An acidic loop on this target carries an aspartate that several loops of one antibody crowd around at once. The target is the RCK N-terminal domain-containing protein from Blastocatellia bacterium, and the binder is an antibody Fv, a heavy chain (H:) paired with a light chain (L:). Every structure here is modelled, and every shift in binding is a computer's estimate from predicted interfaces, not a measurement.

Target sequence: MFRRVRHKPKLEDRLKCAWCGDDIADDVELFGIGAKARPDIDLAGQEGTLIDIFLARKDRNVQALVVTRDSPAKREGRDLLFVACGESCAEALRQAVGKEIELA

Starting design: VH: QVQLVESGGGVVQPGGSLRLSCAASGFYFGSFTLHWVRQVPGKGLEWVAIIGLLGGMQYYADSVQGRFTISRDNSKKTLFLRMNSLRAEDTAVYYCAKASRRSGTLSYWGQGTLVTVSS VL: DIQMTQSPSTLSASVGDRVTITCRASQGISDDLAWYQQKPGKAPKLLIYKASSLQSGVPSRFSGSGSGTEFTLTITSLQPEDFATYYCQQSYDFWTFGQGTKVEIK

Modelled complex:
Amino acid sequence: MFRRVRHKPKLEDRLKCAWCGDDIADDVELFGIGAKARPDIDLAGQEGTLIDIFLARKDRNVQALVVTRDSPAKREGRDLLFVACGESCAEALRQAVGKEIELA
Amino acid sequence: QVQLVESGGGVVQPGGSLRLSCAASGFYFGSFTLHWVRQVPGKGLEWVAIIGLLGGMQYYADSVQGRFTISRDNSKKTLFLRMNSLRAEDTAVYYCAKASRRSGTLSYWGQGTLVTVSS
Amino acid sequence: DIQMTQSPSTLSASVGDRVTITCRASQGISDDLAWYQQKPGKAPKLLIYKASSLQSGVPSRFSGSGSGTEFTLTITSLQPEDFATYYCQQSYDFWTFGQGTKVEIK
Repeated sequence: MFRRVRHKPKLEDRLKCAWCGDDIADDVELFGIGAKARPDIDLAGQEGTLIDIFLARKDRNVQALVVTRDSPAKREGRDLLFVACGESCAEALRQAVGKEIELA
Repeated sequence: QVQLVESGGGVVQPGGSLRLSCAASGFYFGSFTLHWVRQVPGKGLEWVAIIGLLGGMQYYADSVQGRFTISRDNSKKTLFLRMNSLRAEDTAVYYCAKASRRSGTLSYWGQGTLVTVSS
Repeated sequence: DIQMTQSPSTLSASVGDRVTITCRASQGISDDLAWYQQKPGKAPKLLIYKASSLQSGVPSRFSGSGSGTEFTLTITSLQPEDFATYYCQQSYDFWTFGQGTKVEIK
């Protein structure tokens, strides 16, 4: 039985849109795109952090949150959350991510 | 305007349970990290639990891990704290608070609800 | 765990005085430090975030400084409504509050 590992929350001071890269102010609604990591991807030790995900078809990195083990998103089958600042950026992310990663 | 209103506090015996609620308005509820923070009357502040934006994170203070459960219902814009196996040291005013995206600090707080655990 | 130590525990001052409260972290926390004001029977109110940034709606007589392990909250002209307890809080590694400083107005 593994011990519970205490992770430092890693959300940045200034949340940025994963598609356009702009800061997201407190008065802007967030849009989330959930995804499942492939079984061969090891996210241990990165829970609660923002990481770069490389999208080969777009030749770019996009930020994703690695969801925590006991979170609602994890229970819904999501390993990763991409955050967008509006419907246009969210749709672009969904299309781009969905071609390379299983959406959840 | 941002509002947070706690409810569900009361008197309970050791070993008992309570569920606290925090009704929220004036912001995109699911888009923000939310906290429970408690304060023993006449004492300082103690962080209790966090549930992250979009449901991506959930953490507890060591003192409550395994006994308390934070959750939220986005359709009702309500944050919850289920407290089980209550102890005398859990006696406190419990606040819900909304974190700022800019700093992660607690920019808005509710008025608090008192939980008293006494035999 | 990161401990936050405030000094003094209690401070008495007159209206118009310059007041300084210090907060020390048991290890470096960069600028991940906030200051809160709390009046009796009320919830805390955020004053300063990221060590030195003033929260919207907070009077400019409040200011914060410091980084790493040593932090200061300053009130440059104490007003009657500033009678309160002040808390620092780190958010570098989880969340820890200082024990508080009570400011009393003579």

Numbering simply runs along each chain. The aspartate is target D26. In the starting model, H:F32 packs against it, H:K98 forms a salt bridge with it, and H:S100 and H:R101 hydrogen-bond to it. Nearby, target L15 and L30 offer greasy surface, while target T68 and A73 pair with the backbone of CDR-H2. The light chain sits at the edge, near target R6, P9 and D13. Each mutant below is compared with the template, meaning the best design so far. Try to answer before reading each result.

## Mutant 1: position H:101

Briefly: R to K at position H:101, in CDR-H3, and predicted binding?

Result: Impairs it, by a large margin, so the template keeps R. In the template, H:R101 packs on target L15, D26 and L30, and its side chain hydrogen-bonds to the backbone of target A25 and V28. The model cannot place the lysine reliably. Lysine keeps the positive charge but has fewer hydrogen-bonding groups, so charge alone is probably not enough here.

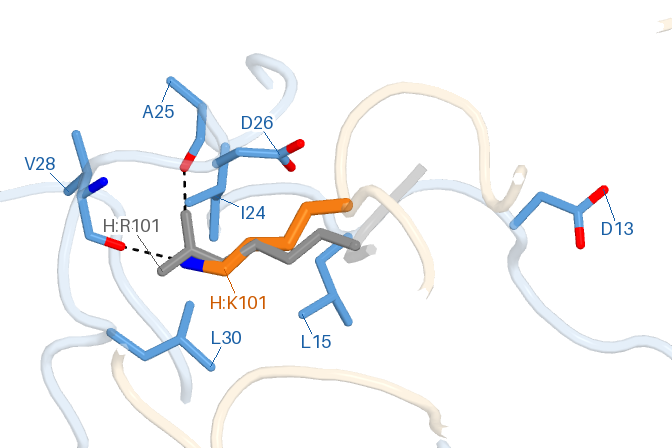
R to K at position H:101, with the old side chain in gray, the new one in orange and target residues including L15, D26 and L30 in blue. The close-ups each come from a single predicted structure, whose polar contacts are dashed; only those that persist from model to model count as bonds in the text.

## Mutant 2: position H:102

I was wondering whether you might tell me if the R to Q change at position H:102, in CDR-H3, makes this binder a weaker predicted binder of the target.

Result: Not weaker; stronger, in fact, and Q joins the template. H:R102 only grazes target D13 and D26. H:Q102 also touches lightly, but along a longer stretch, from target D13 and R14 to D23 through D26. Next door, the backbone of H:R101 gains a hydrogen bond with that of target L15, while H:S31 and H:L53 lose contacts with target L30. With contacts moving both ways, the model does not clearly explain the gain.

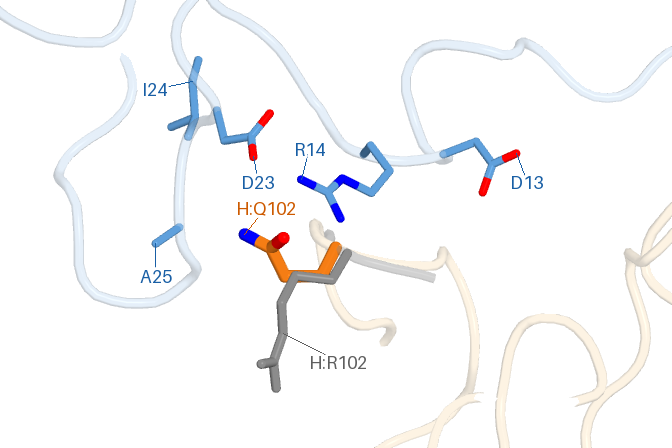
R to Q at position H:102, near target D13, R14, D23, I24 and A25.

## Mutant 3: positions H:53 and H:56

Do L to Y at position H:53 and G to A at position H:56, both in CDR-H2, compromise predicted recognition of the target?

Result: No, recognition improves, and both substitutions enter the template. H:L53 packs only on target L15; H:Y53 reaches target L11, L15, L30 and L65. H:A56 keeps the glycine's backbone pairing with target T68 and adds a contact with target L65. The larger ring and the added methyl group probably cover more greasy surface, but the two changes arrive together, so neither can claim the gain.

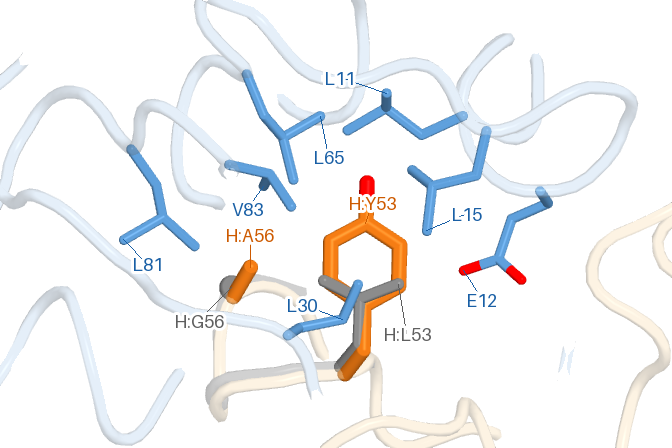
L to Y at position H:53 and G to A at position H:56, beside target residues including L15, L30 and L65.

## Mutant 4: position H:55

Briefly: G to D at position H:55, in CDR-H2, and predicted binding?

Result: Improves it, and D is carried forward. The backbone pairing with target A73 survives, and the new side chain packs on target P72, a contact glycine has no side chain to make. Around it, the backbone of H:A56 gains a hydrogen bond to target S71, while the side chain of H:Q58 loses one to the backbone of target D70. The extra contact at target P72 may account for part of the gain.

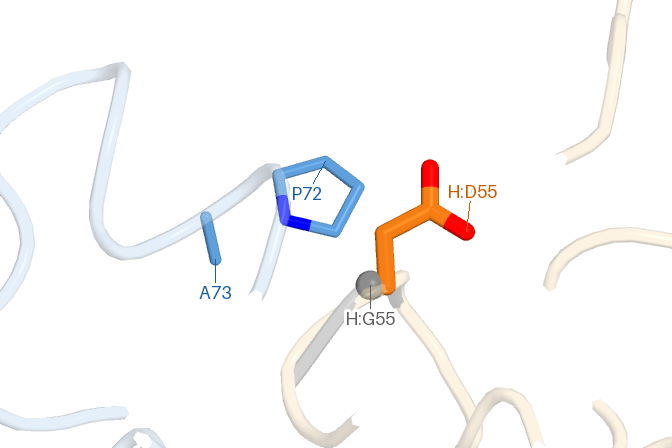
G to D at position H:55, beside target P72 and A73.

## Mutant 5: position H:31

I was wondering whether you might tell me if the S to Y change at position H:31, in CDR-H1, makes this binder a weaker predicted binder of the target.

Result: Yes, a much weaker binder, so S stays in the template. The side chain of H:S31 hydrogen-bonds to the backbone of target L30. H:Y31 gives that up for a hydrogen bond to target E29 and packing on target E29 and L30. Meanwhile H:Y28 loses target D27, and H:A56 loses its bond to target S71. Tyrosine's bulk probably disturbs a spot that suits a small polar residue.

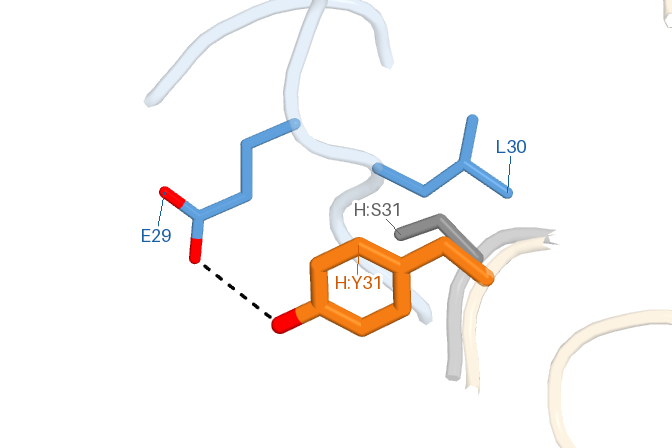
S to Y at position H:31, beside target E29 and L30.

## Mutant 6: positions H:54 and H:101

Do L to Q at position H:54, in CDR-H2, and R to L at position H:101, in CDR-H3, compromise predicted recognition of the target?

Result: Yes, recognition is badly compromised, and the template is unchanged. H:L54 packs on target L30 and L81, while H:R101 supplies the contacts described earlier and now touches target I24 too. Neither replacement settles into a dependable position. Polar glutamine is a poor match for two leucines, and leucine cannot replace arginine's hydrogen bonds, but the pair does not show which change costs more.

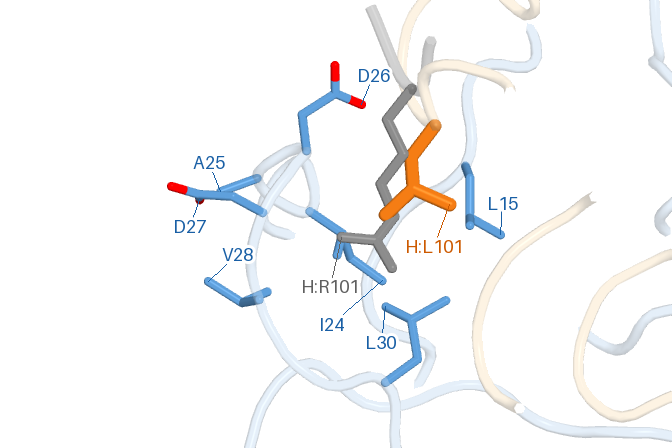
R to L at position H:101, near target residues including L15, D26, V28 and L30.

## Mutant 7: positions H:53 and H:101

Briefly: Y to F at position H:53, in CDR-H2, with R to L at position H:101, in CDR-H3, and predicted binding?

Result: Impairs it, plainly though not drastically, and the template holds. H:F53 keeps target L15, L30 and L65 but loses L11 and E12. H:L101 still packs on target L15 and L30, and its backbone still bonds to target D26, yet the side-chain bonds to the backbone of target A25 and V28 are gone. Leucine has nothing to make them with, a likely part of the loss, though phenylalanine's share remains unknown.

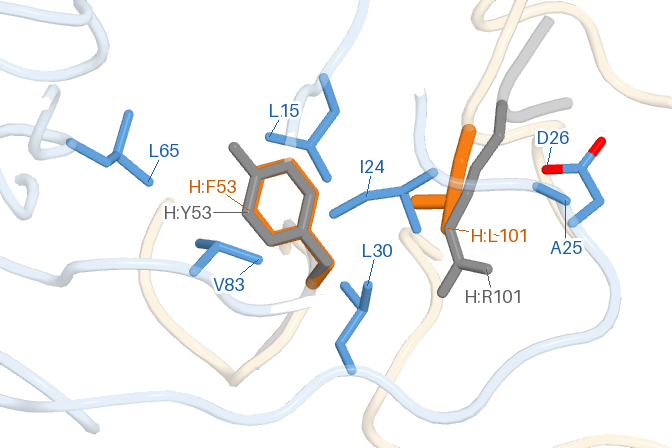
Y to F at position H:53 and R to L at position H:101, near target residues including L15, D26, L30 and L65.

## Mutant 8: positions H:58 and H:101

I was wondering whether you might tell me if the Q to I change at position H:58, in CDR-H2, together with R to Y at position H:101, in CDR-H3, makes this binder a weaker predicted binder of the target.

Result: Not weaker; stronger, in fact, and both substitutions join the template. H:I58 repeats the contacts of H:Q58: a backbone bond to target T68 and packing on target S71 and P72. H:Y101 packs on target L15, I24, A25, D26 and L30, and its side chain still bonds to the backbone of target V28. H:Q102 also gains contacts with target R14, L15 and D23. Tyrosine offers both an aromatic face and a hydroxyl, which may suit this mixed surface, but the credit stays shared.

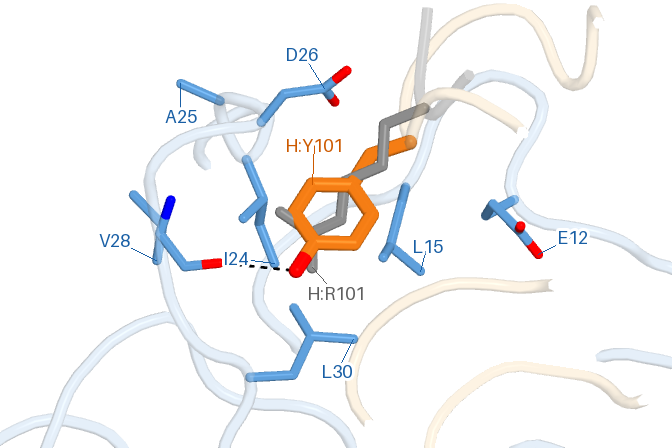
R to Y at position H:101, near target residues including L15, D26, V28 and L30.

## Mutant 9: position L:94

Does F to G at position L:94, in CDR-L3, compromise predicted recognition of the target?

Result: No, recognition is essentially unaffected, and the template keeps F. L:F94 packs on target P9; L:G94 has no side chain and merely brushes target K8. Losing a whole ring at so little cost suggests that this edge contact contributes little.

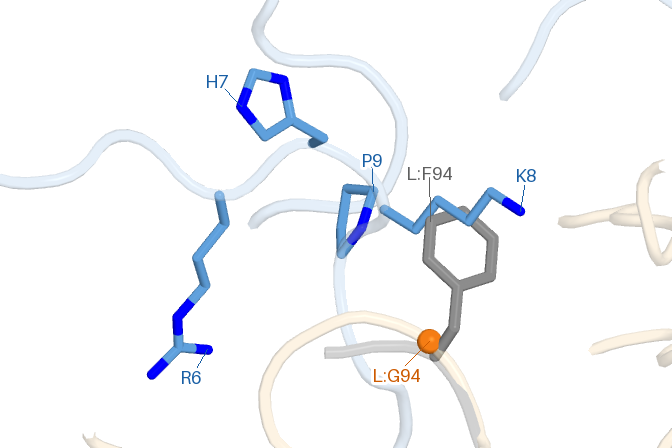
F to G at position L:94, near target R6, H7, K8 and P9.

## Mutant 10: position L:93

Briefly: D to W at position L:93, in CDR-L3, and predicted binding?

Result: No real effect, so D remains in the template. L:D93 lightly touches target H7, K8 and P9, and L:W93 packs firmly on the same three. More contact brings no predicted benefit, perhaps because this edge matters little to the interface as a whole.

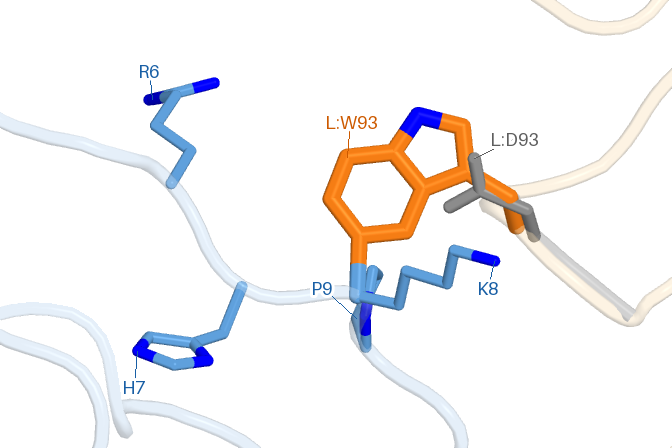
D to W at position L:93, near target R6, H7, K8 and P9.

## Mutant 11: position H:28

I was wondering whether you might tell me if the Y to F change at position H:28, in CDR-H1, makes this binder a weaker predicted binder of the target.

Result: Not weaker, just about equivalent, and the template keeps Y. Both side chains pack on target D27, V28 and E29. Only the hydroxyl differs, so the aromatic ring probably does most of the work here.

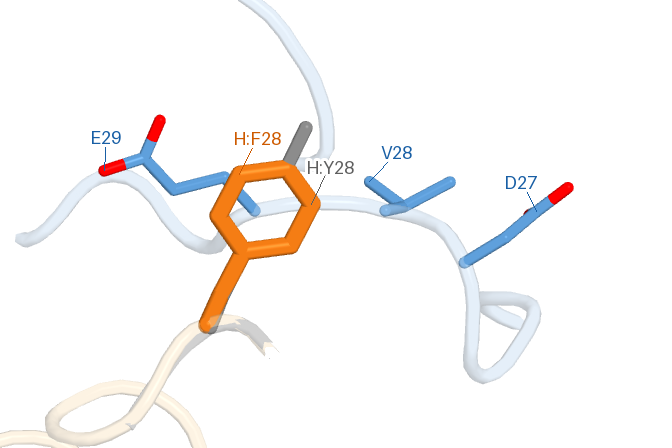
Y to F at position H:28, beside target D27, V28 and E29.

## Mutant 12: positions H:53 and L:32

Do Y to L at position H:53, in CDR-H2, and D to P at position L:32, in CDR-L1, compromise predicted recognition of the target?

Result: No, recognition is roughly unchanged, and the template stands. H:Y53 packs on target L15, L30, L65, L81 and V83; H:L53 keeps L15 and L30, adds L11 and loses the other three. L:D32 sits close to target D13, a like charge that proline removes. A small loss and a small gain may cancel, or neither may matter; the pair cannot say.

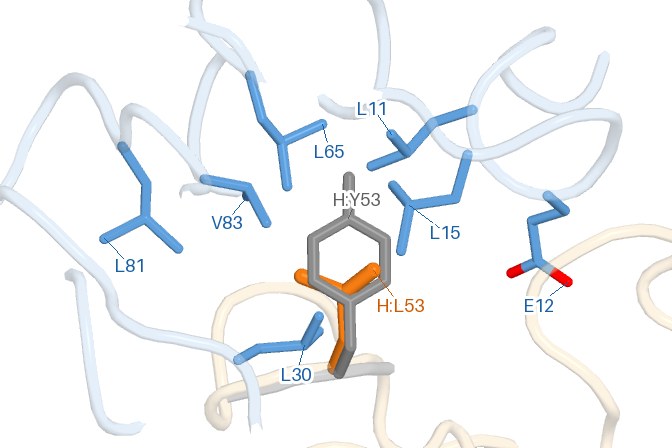
Y to L at position H:53, near target residues including L11, L15, L30 and L65.

## Mutant 13: positions H:28 and H:101

Briefly: Y to T at position H:28, in CDR-H1, with Y to D at position H:101, in CDR-H3, and predicted binding?

Result: Impairs it severely, and the template keeps both tyrosines. Neither new side chain finds a reliable place in the model. Threonine lacks the ring that packs on target D27, V28 and E29, and aspartate would bring negative charge towards target D26. Either could hurt, and the pair leaves their shares open.

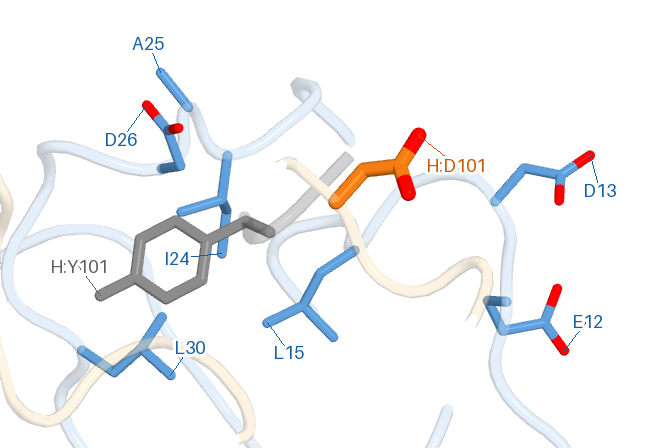
Y to D at position H:101, near target residues including D13, L15, D26 and L30.

## Mutant 14: positions H:31 and L:32

I was wondering whether you might tell me if the S to A change at position H:31, in CDR-H1, together with D to N at position L:32, in CDR-L1, makes this binder a weaker predicted binder of the target.

Result: Yes, a much weaker binder, so neither change is kept. H:A31 cannot make the serine's side-chain bond to the backbone of target L30 and holds no steady contact. L:N32 only skims target L11 and E12. Elsewhere, H:F32 and H:K98 both lose target D26. The missing serine hydroxyl is a plausible cause, but the paired change leaves doubt.

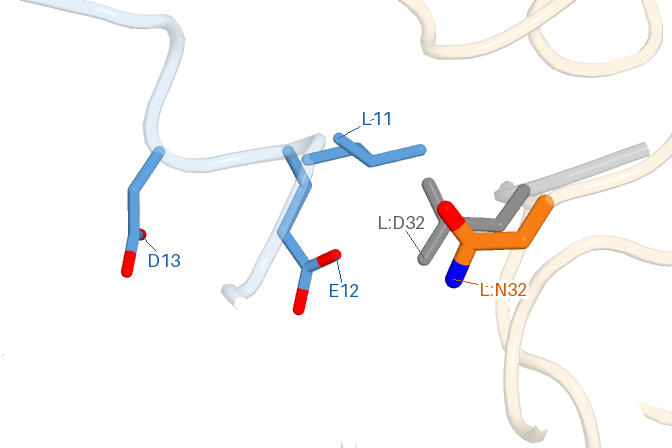
D to N at position L:32, near target L11, E12 and D13.

## Mutant 15: positions H:53 and H:101

Do Y to K at position H:53, in CDR-H2, and Y to L at position H:101, in CDR-H3, compromise predicted recognition of the target?

Result: Yes, recognition is heavily compromised, and the template stays as it is. H:K53 gains a salt bridge with target E12 and a side-chain bond to the backbone of target L11, but gives up target L65, L81 and V83. H:L101 keeps target D26 and L30 while losing L15, I24, A25 and V28. The new salt bridge evidently does not make up for what the pair loses.

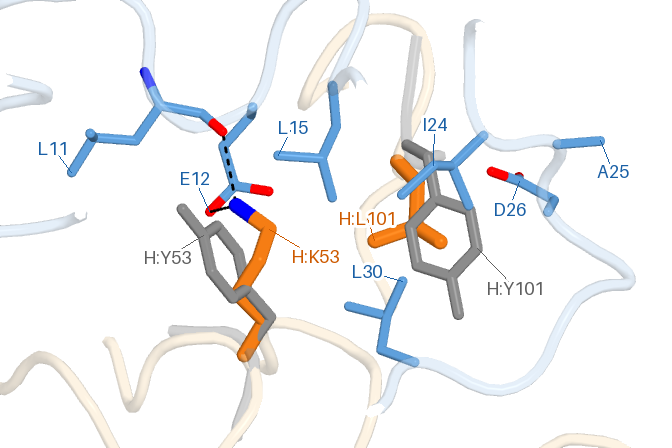
Y to K at position H:53 and Y to L at position H:101, near target residues including E12, L15, D26 and L30.

## Mutant 16: position L:92

Briefly: Y to N at position L:92, in CDR-L3, and predicted binding?

Result: No real effect, and the template keeps Y. Both residues scarcely meet target K8, so there is little contact to lose.

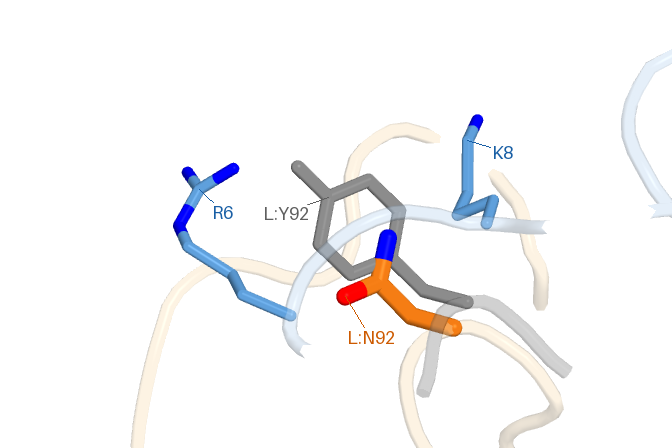
Y to N at position L:92, near target R6 and K8.

## The overall best

The best design is mutant 8, predicted to bind far better than the start. It carries Y53, D55, A56, I58, Y101 and Q102 in the heavy chain, and the starting light chain.

Final design: VH: QVQLVESGGGVVQPGGSLRLSCAASGFYFGSFTLHWVRQVPGKGLEWVAIIGYLDAMIYYADSVQGRFTISRDNSKKTLFLRMNSLRAEDTAVYYCAKASYQSGTLSYWGQGTLVTVSS VL: DIQMTQSPSTLSASVGDRVTITCRASQGISDDLAWYQQKPGKAPKLLIYKASSLQSGVPSRFSGSGSGTEFTLTITSLQPEDFATYYCQQSYDFWTFGQGTKVEIK

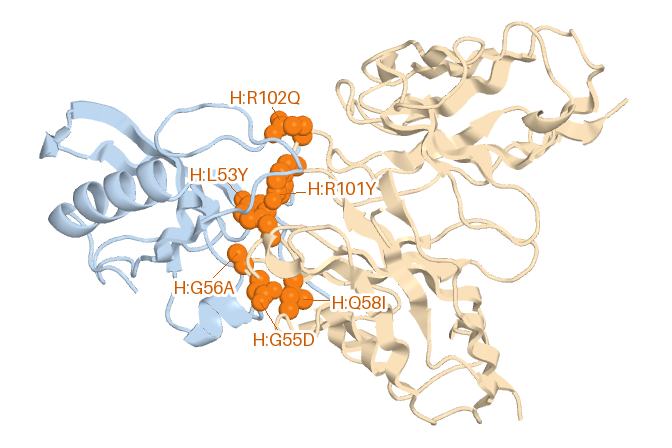
The whole final complex, with the target in pale blue, the binder in pale orange and the side chains that differ from the start as orange spheres.

## What does this target want from a binder?

The predictions favor a heavy chain that does most of the work. At H:101, they favor a side chain that can both pack and hydrogen-bond: arginine serves, and tyrosine sits in the best design. Lysine fails there on its own; leucine and aspartate fail only in pairs, so their exact cost is unsettled.

H:31 favors small, polar serine. Tyrosine is clearly too much, and alanine looks too little, though it is tested only with a partner. H:28 wants an aromatic ring, with or without a hydroxyl.

In CDR-H2, H:53 and H:54 face greasy target surface around L30. Tyrosine at H:53 belongs to the best design, leucine may do nearly as well, and polar or charged replacements at either position appear only in losing pairs. D55 is favored over glycine, while A56 and I58 come with partners and earn only shared credit. Q102 is favored over arginine, for reasons the contacts leave unclear.

The tested CDR-L3 positions, L:92 to L:94, tolerate change, so they offer room for adjustment but little predicted gain. Above all, avoid trading the packing and hydrogen bonds around target L15, D26 and L30 for a lone new charge.